Antibody mutations at the surface of cyclic pyranopterin monophosphate synthase

The target is bacterial cyclic pyranopterin monophosphate synthase.

Target sequence: MSALTHFNADGQAHMVDVGGKTDSCRRAIASGQIAMLPATFALVQSGGHKKGDVLGIARLAAIMASKHTGTLIPLCHPLALTHVDVAFSLDPAHSTITCQVTAETVGKTGVEMEALTAVNIGLLTIYDMCKAVDRGMVIGQIRLLEKQGGKSGHWRADQIPAGEQTDASPLAG

Starting antibody Fv, with heavy (HC) and light (LC) chains each numbered sequentially: VH: EVQLVQSGAEVKKPGSSVKVSCKASGYTFTAYIMHWVRQAPGQSLEWIGYIIPANGDTDYNQKFKNRATLTVDNPTNTAYMELSSLRSEDTAFYYCVNLQPPLDYWGQGTLVTVSS VL: DIQLTQSPSTLSASVGDRVTITCRASESLKFVTTNQLTWFQQKPGKAPKLLMYAADKLQSGVPSRFSGSGSGTEFTLTISSLQPDDFATYYCQQLLGLSTSFGQGTKVEVK

Backbone model:
């Protein structure tokens, strides 16, 4: 950023003052991935994990995390979200699961941190539920894909994540 | 390349036990789930159970739960299926299988014949 | 236990025919966005060979005359123009949960 907004004139952290802004529709989309062993992926994909529906629990955790973002990210304003959608994409060829979260509000500030926090906690929940089988899972590629509304207008990442080449290419032996 | 090489054909008497081995190569043994499937001559495929080599967890088709035992020896990349109290209807080809589409690797099959 | 019922059990057909095999599950096989259904081909004396996975995805190396469709509890394997190499037994298999099961099979034989 060319100007840091979370610091006041004395260089101390502060929450940005948004009291003078009018409400507008705000939307953000974020994504991230978790990579795992094929056996771990099979447990999640099949719905056969001993702890029940891993992706169902992760969805709930992501939704809850989006609502708690203001308590987790110290300088984010609390928001009343109007919609949170969590989608999972499964790639058997690479044993990866992609979590994508869309968050929406009507308010004075954007919802990109709510979408990003939801992705992080959704993936962390998958990790927690599967760690007895696989401690080597890797969470990564967490990023904002799109935001709409407010001063910034519409922003979109330059490219869709590599998951668009999601044909079920066989793993080379 | 991935290979699942099973032990040779066996002839057993009713009431005895059989233990079929499946030695894996060409992949990380503990990264995959091993299933066992059988097929009596001229009959359909029948799932016996699975074992997860990474933690030893198993589950069985209810039909076999009290007679089948699945084990692994991770240092040798080998899975075992033991079936006890054999009956003539247990005569079948027994396969070890990695069932993780698009990956699908089958052992060559082991014929177990149960006759007096 | 998820039960899979195939129909027909036996099918007589000639080279060039369009062949349709159905598989009905006792409960939905859809998990997230993917139907957990696999199709296998088996010829006498050989282990089964994977044809289709996720109900409609063709395995690498399988001819394009094979296609799969369906969702939830009803699934279809279609061979658009039967070839001599296609006379075999076909099985559906569910992969919803690690505890898997197979249909009883459909034998496709020469008329």

All structures and binding changes described here are computed predictions, not experimental observations.

What does HC Asn55Asp do? This CDR-H2 asparagine only grazes target Val133. The mutant is expected to enhance affinity and becomes the parent, the design on which further mutations are made. The aspartate packs against Val133 and forms a salt bridge with target Lys51, so the gain probably comes from placing a negative charge near that lysine.

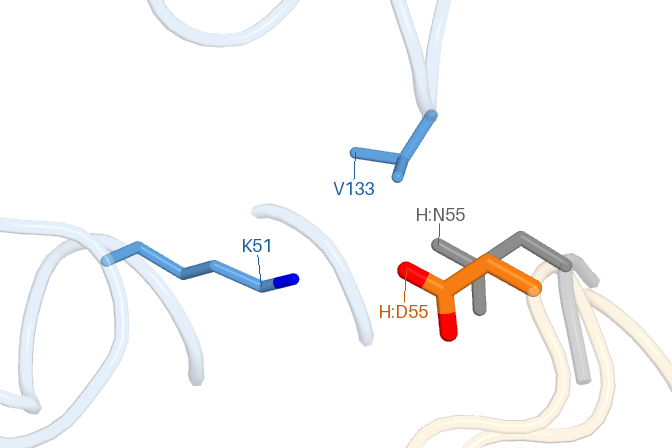
HC Asn55Asp with target Lys51 and Val133, showing the old side chain in gray, the new one in orange and the target's residues in blue. Each close-up shows one of several predicted models, with close polar atoms joined by dashes; a bond that most other predictions lack is treated as absent in the text.

How does LC Thr34Leu fare? The threonine, in CDR-L1, makes marginal contact with target Leu90. The mutant scores above the parent and replaces it. Leucine rests against target Leu90 and Pro92, and LC Tyr53 now meets Pro92 too. A longer, nonpolar side chain seems to cover this hydrophobic patch more fully.

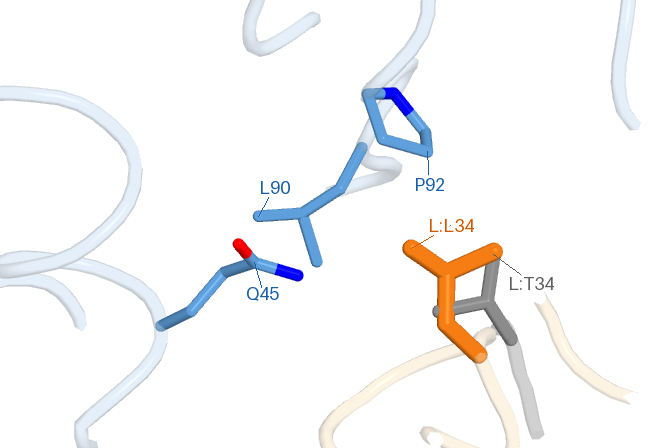
LC Thr34Leu with target Gln45, Leu90 and Pro92.

What about LC Gln36Leu? In the parent, this CDR-L1 glutamine hydrogen-bonds to target Gln45. The mutation is expected to reduce affinity sharply and is dropped. No reliable binding arrangement emerges. Leucine's side chain cannot form hydrogen bonds, which suggests that the polar link matters.

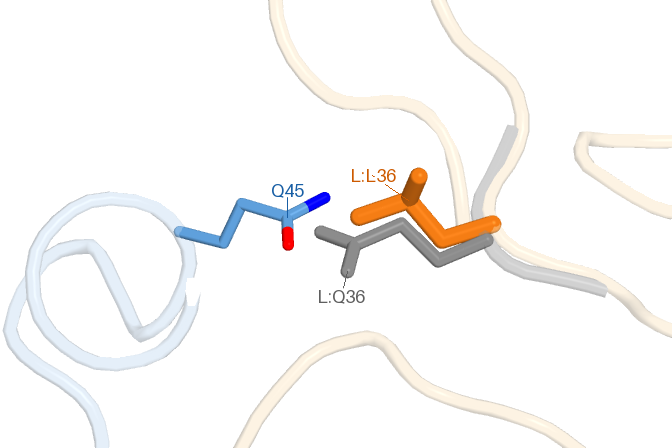
LC Gln36Leu laid onto the parent's pose, with target Gln45.

What follows from pairing HC Pro101Gly with LC Phe31Ile? The CDR-H3 proline brushes target Pro92, while the CDR-L1 phenylalanine lies against target Val44, Gln45, Gly47, Leu55 and Leu90. This mutant scores below the parent. Glycine still brushes Pro92, but isoleucine keeps only Gln45, and HC Pro102 loses its contact with Pro92. Losing the broad ring is a plausible cause, although a more flexible CDR-H3 could contribute.

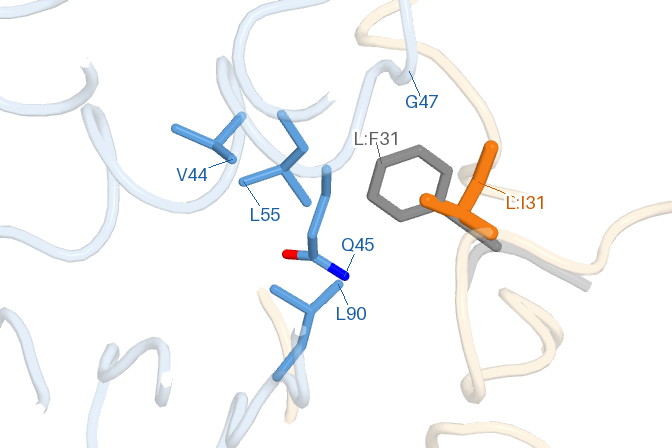
LC Phe31Ile with target Val44, Gln45, Gly47, Leu55 and Leu90.

Does LC Ser99Gly change anything? This CDR-L3 serine has no lasting contact with the target. The mutant is expected to reduce affinity, so serine stays. Glycine makes no stable contact either, and neighboring LC Leu98 actually gains packing on target Leu43 and Ser46. The contacts do not explain the loss, though glycine may loosen the loop.

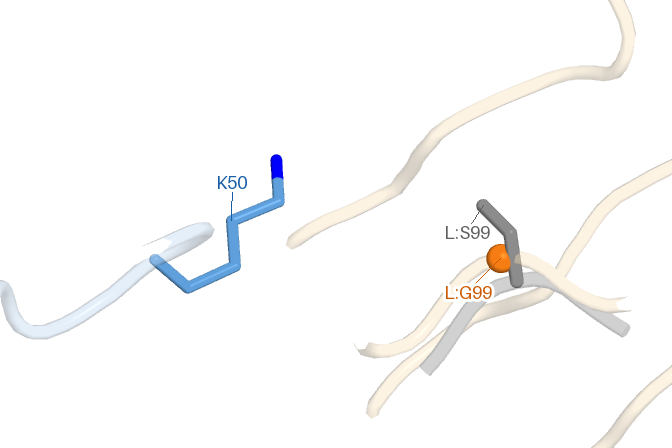
LC Ser99Gly with target Lys50.

How does LC Phe31Tyr compare? It adds a hydroxyl to the ring that spans target Val44, Gln45, Gly47, Leu55 and Leu90. The mutant scores level with the parent, which is retained. Tyrosine preserves most of the packing, gives up Val44 and hydrogen-bonds to target Asp53. Either aromatic ring appears to suit the site, with no net reward for the new bond.

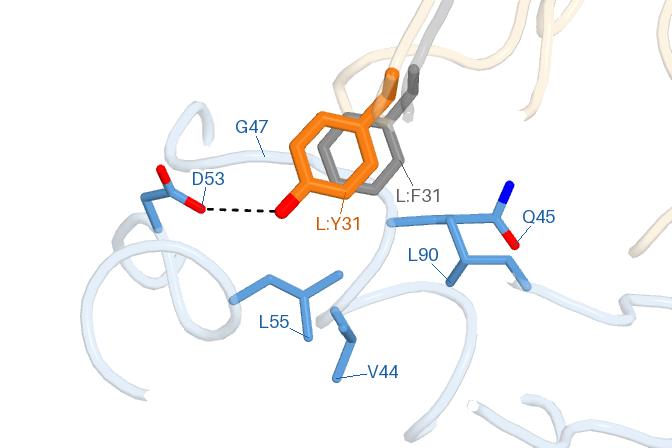
LC Phe31Tyr with target Val44, Gln45, Gly47, Asp53, Leu55 and Leu90.

What happens with LC Gln36Tyr? It replaces the glutamine that hydrogen-bonds to target Gln45. The mutant scores far below the parent, and its placement on the target is uncertain. Tyrosine can form hydrogen bonds, but it is bulky and rigid. Together with the leucine result, this suggests that the site needs glutamine's shape as well as its polarity.

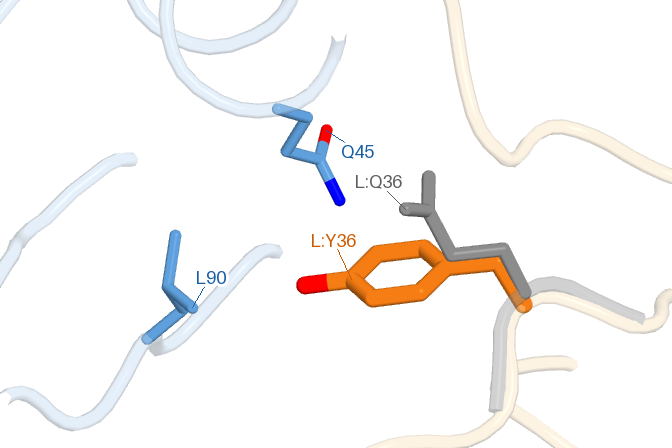
LC Gln36Tyr laid onto the parent's pose, with target Gln45 and Leu90.

What is the effect of LC Gly97Ser/Ser99Asp in CDR-L3? The glycine lightly touches target Gln45, Ser46 and His49, and the serine has no steady partner. The pair is expected to reduce affinity greatly. The antibody shifts on the target, neither new residue holds a contact, and HC Pro102 leaves target Pro92. A side chain at LC position 97 may crowd the loop, but the added charge could also be responsible.

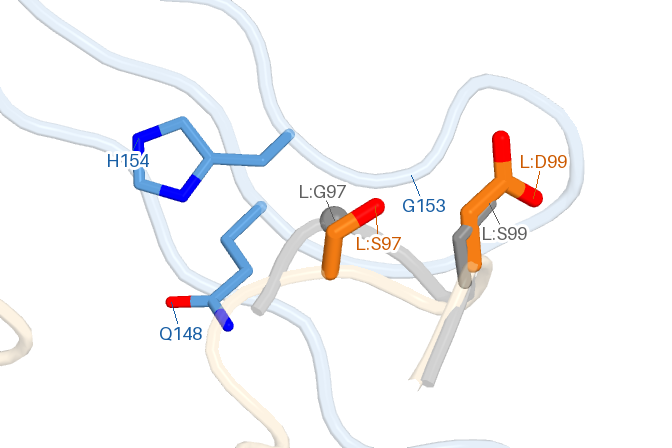
LC Gly97Ser/Ser99Asp, with the parent laid onto the new pose, beside target Gln148, Gly153 and His154.

Where does combining HC Ala31Lys with LC Gln36Tyr lead? The CDR-H1 alanine packs on target Leu37 and shares a backbone hydrogen bond with target Ala39, while the glutamine bonds to target Gln45. The mutant scores well below the parent and yields no dependable pose. LC Gln36Tyr does the same alone, so little can be learned about the lysine.

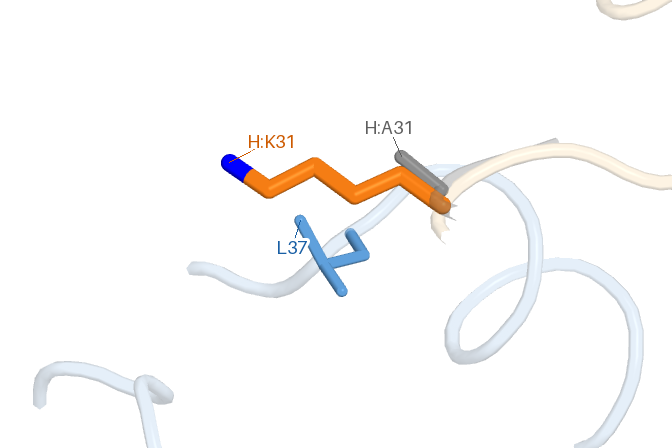
HC Ala31Lys laid onto the parent's pose, with target Leu37.

What does HC Leu103Met bring? The CDR-H3 leucine sits against target Pro38. Predicted affinity is essentially unchanged, and leucine is kept. Methionine makes no persistent contact, while HC Gln100 gains a hydrogen bond to the Pro38 backbone. The two changes may offset each other.

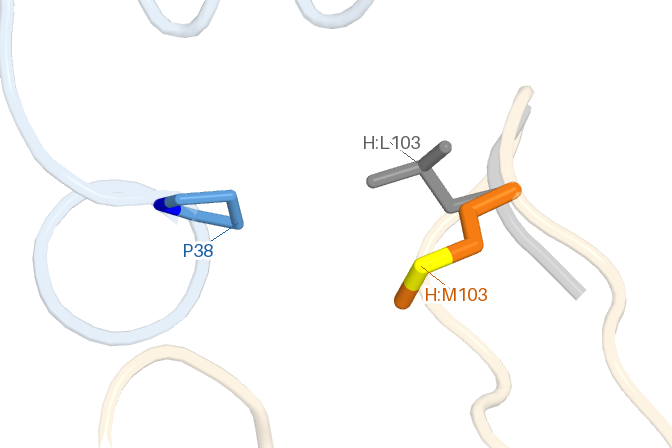
HC Leu103Met with target Pro38.

How does the antibody respond to LC Phe31Gly/Leu34Val? The phenylalanine covers target Val44, Gln45, Gly47, Leu55 and Leu90, and the leucine covers Leu90 and Pro92. The mutations are expected to reduce affinity substantially. The modelled complex is too uncertain to assign contacts. Shrinking both side chains probably strips much of the hydrophobic surface from CDR-L1, though their shares cannot be separated.

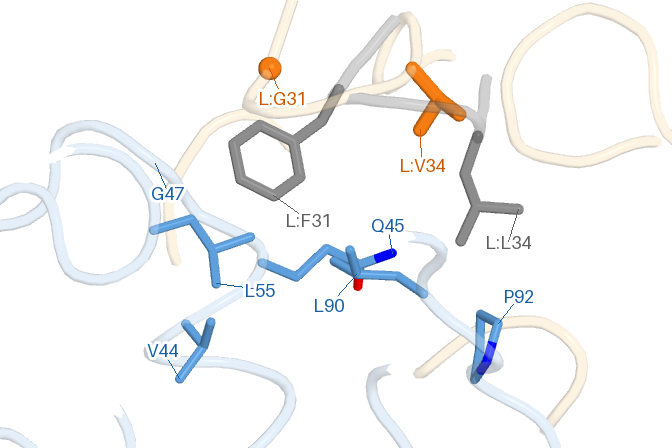
LC Phe31Gly/Leu34Val with target Val44, Gln45, Gly47, Leu55, Leu90 and Pro92.

And LC Phe31Ser/Gly97Pro? These replace the ring lying between target Val44 and Leu90 and the glycine that skims target Gln45, Ser46 and His49. The mutant scores far below the parent. Serine hydrogen-bonds to the Gln45 backbone, proline only grazes Ser46, and LC Val32 picks up target Leu55. These contacts probably cannot replace the aromatic packing, and proline may also distort CDR-L3.

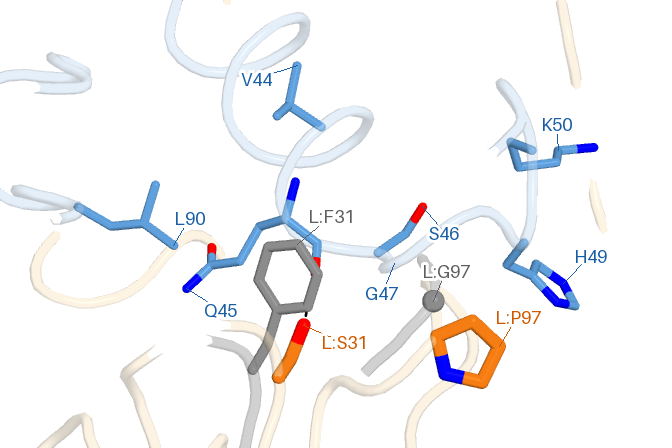
LC Phe31Ser/Gly97Pro with target Val44, Gln45, Ser46, Gly47, His49, Lys50 and Leu90.

What comes of LC Tyr53Val/Ser99Asn? The framework tyrosine leans on target Pro92, and the serine has no regular contact. A large reduction in affinity is expected. Neither replacement engages the target steadily. HC Pro102 also loses target Pro92, LC Thr33 loses target Ser89, and LC Leu34 loses target Leu90. The tyrosine may support this whole patch, but glycine at LC position 99 also lowers the prediction, so the asparagine remains a suspect.

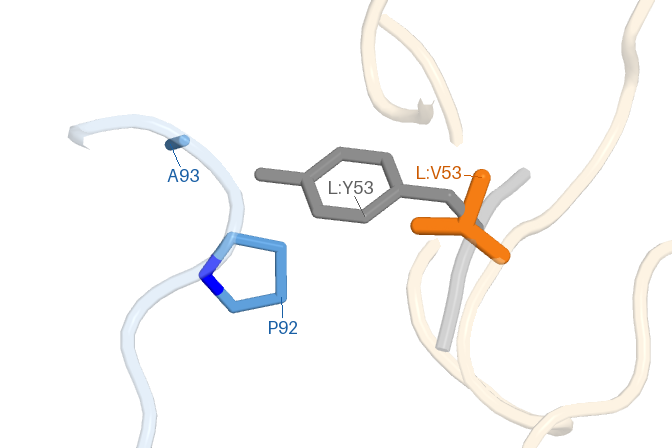
LC Tyr53Val with target Pro92 and Ala93.

How does HC Leu103Phe do alongside LC Leu96Gly? The HC leucine contacts target Pro38, and the LC leucine, in CDR-L3, contacts target His49. The combination is expected to enhance affinity and becomes the parent. Phenylalanine has no stable target contact, and glycine just reaches target Gln45 and Ser46. Nearby, HC Gln100 gains a hydrogen bond to the Pro38 backbone, and LC Leu98 trades target Ala42 for Leu43 and Ser46. The benefit may come from the loops settling differently, but neither mutation can be credited alone.

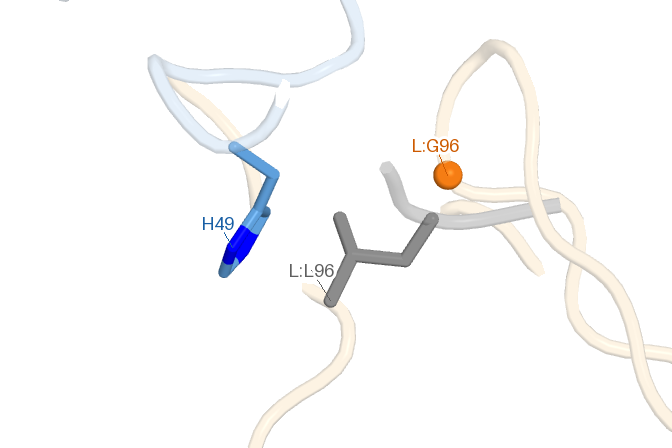
LC Leu96Gly with target His49.

What does LC Leu34Thr/Gly96Leu do? It restores the starting residues in place of the leucine on target Leu90 and Pro92 and the glycine near target Gln45 and Ser46. The mutant scores below the parent and is set aside. Threonine only grazes Leu90, and the restored leucine finds no steady partner. HC Gln100 loses its backbone bond and LC Leu98 returns to target Ala42, while HC Phe103 gains packing on target Pro38 and LC Gln36 gains a hydrogen bond to Gln45. The loss fits the earlier benefit of LC Leu34, leaving the role of LC Gly96 unresolved.

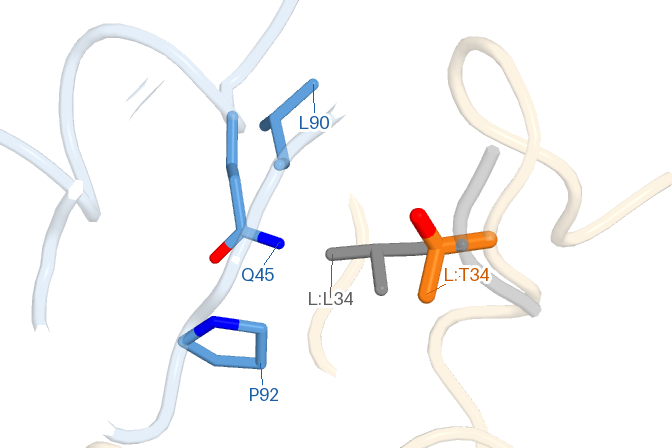
LC Leu34Thr with target Gln45, Leu90 and Pro92.

Which design comes out best? It carries HC Asn55Asp/Leu103Phe and LC Thr34Leu/Leu96Gly. It is expected to enhance affinity greatly over the starting antibody, and its interface is modelled with confidence.

Final sequence: VH: EVQLVQSGAEVKKPGSSVKVSCKASGYTFTAYIMHWVRQAPGQSLEWIGYIIPADGDTDYNQKFKNRATLTVDNPTNTAYMELSSLRSEDTAFYYCVNLQPPFDYWGQGTLVTVSS VL: DIQLTQSPSTLSASVGDRVTITCRASESLKFVTLNQLTWFQQKPGKAPKLLMYAADKLQSGVPSRFSGSGSGTEFTLTISSLQPDDFATYYCQQLGGLSTSFGQGTKVEVK

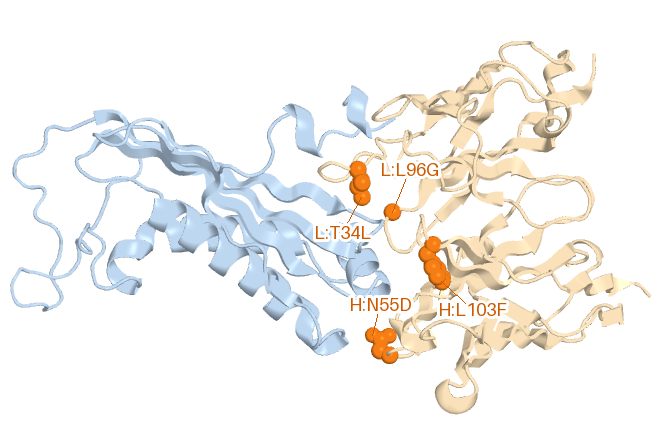
The final complex, with the target in pale blue, the antibody in pale orange and the side chains that differ from the start as orange spheres.

What does this target want from a binder? The predictions favor hydrophobic cover from CDR-L1: an aromatic ring at LC position 31 over target Val44, Leu55 and Leu90, and leucine at LC position 34 over Leu90 and Pro92. They also favor glutamine at LC position 36, which bonds to the target Gln45 backbone in the final model.

On the heavy chain, HC Ala31, Tyr32, Ile33 and Gln100 hold target Pro38 and Ala39 through packing and hydrogen bonds to the backbone. Acidic residues in CDR-H2 appear to suit the target's lysines. HC Asp57 pairs with Lys50, and HC Asp55 is favored, although its bridge to Lys51 is not among the final contacts. In CDR-L3, LC Leu98 supplies nonpolar packing on target Leu43, Ser46 and Lys50, and HC Phe103 with LC Gly96 is supported as a pair.

The predictions argue against leucine or tyrosine at LC position 36 and glycine at LC position 99. On weaker evidence from combined mutations, they also discourage shrinking LC Phe31 or Tyr53 and replacing LC Gly97.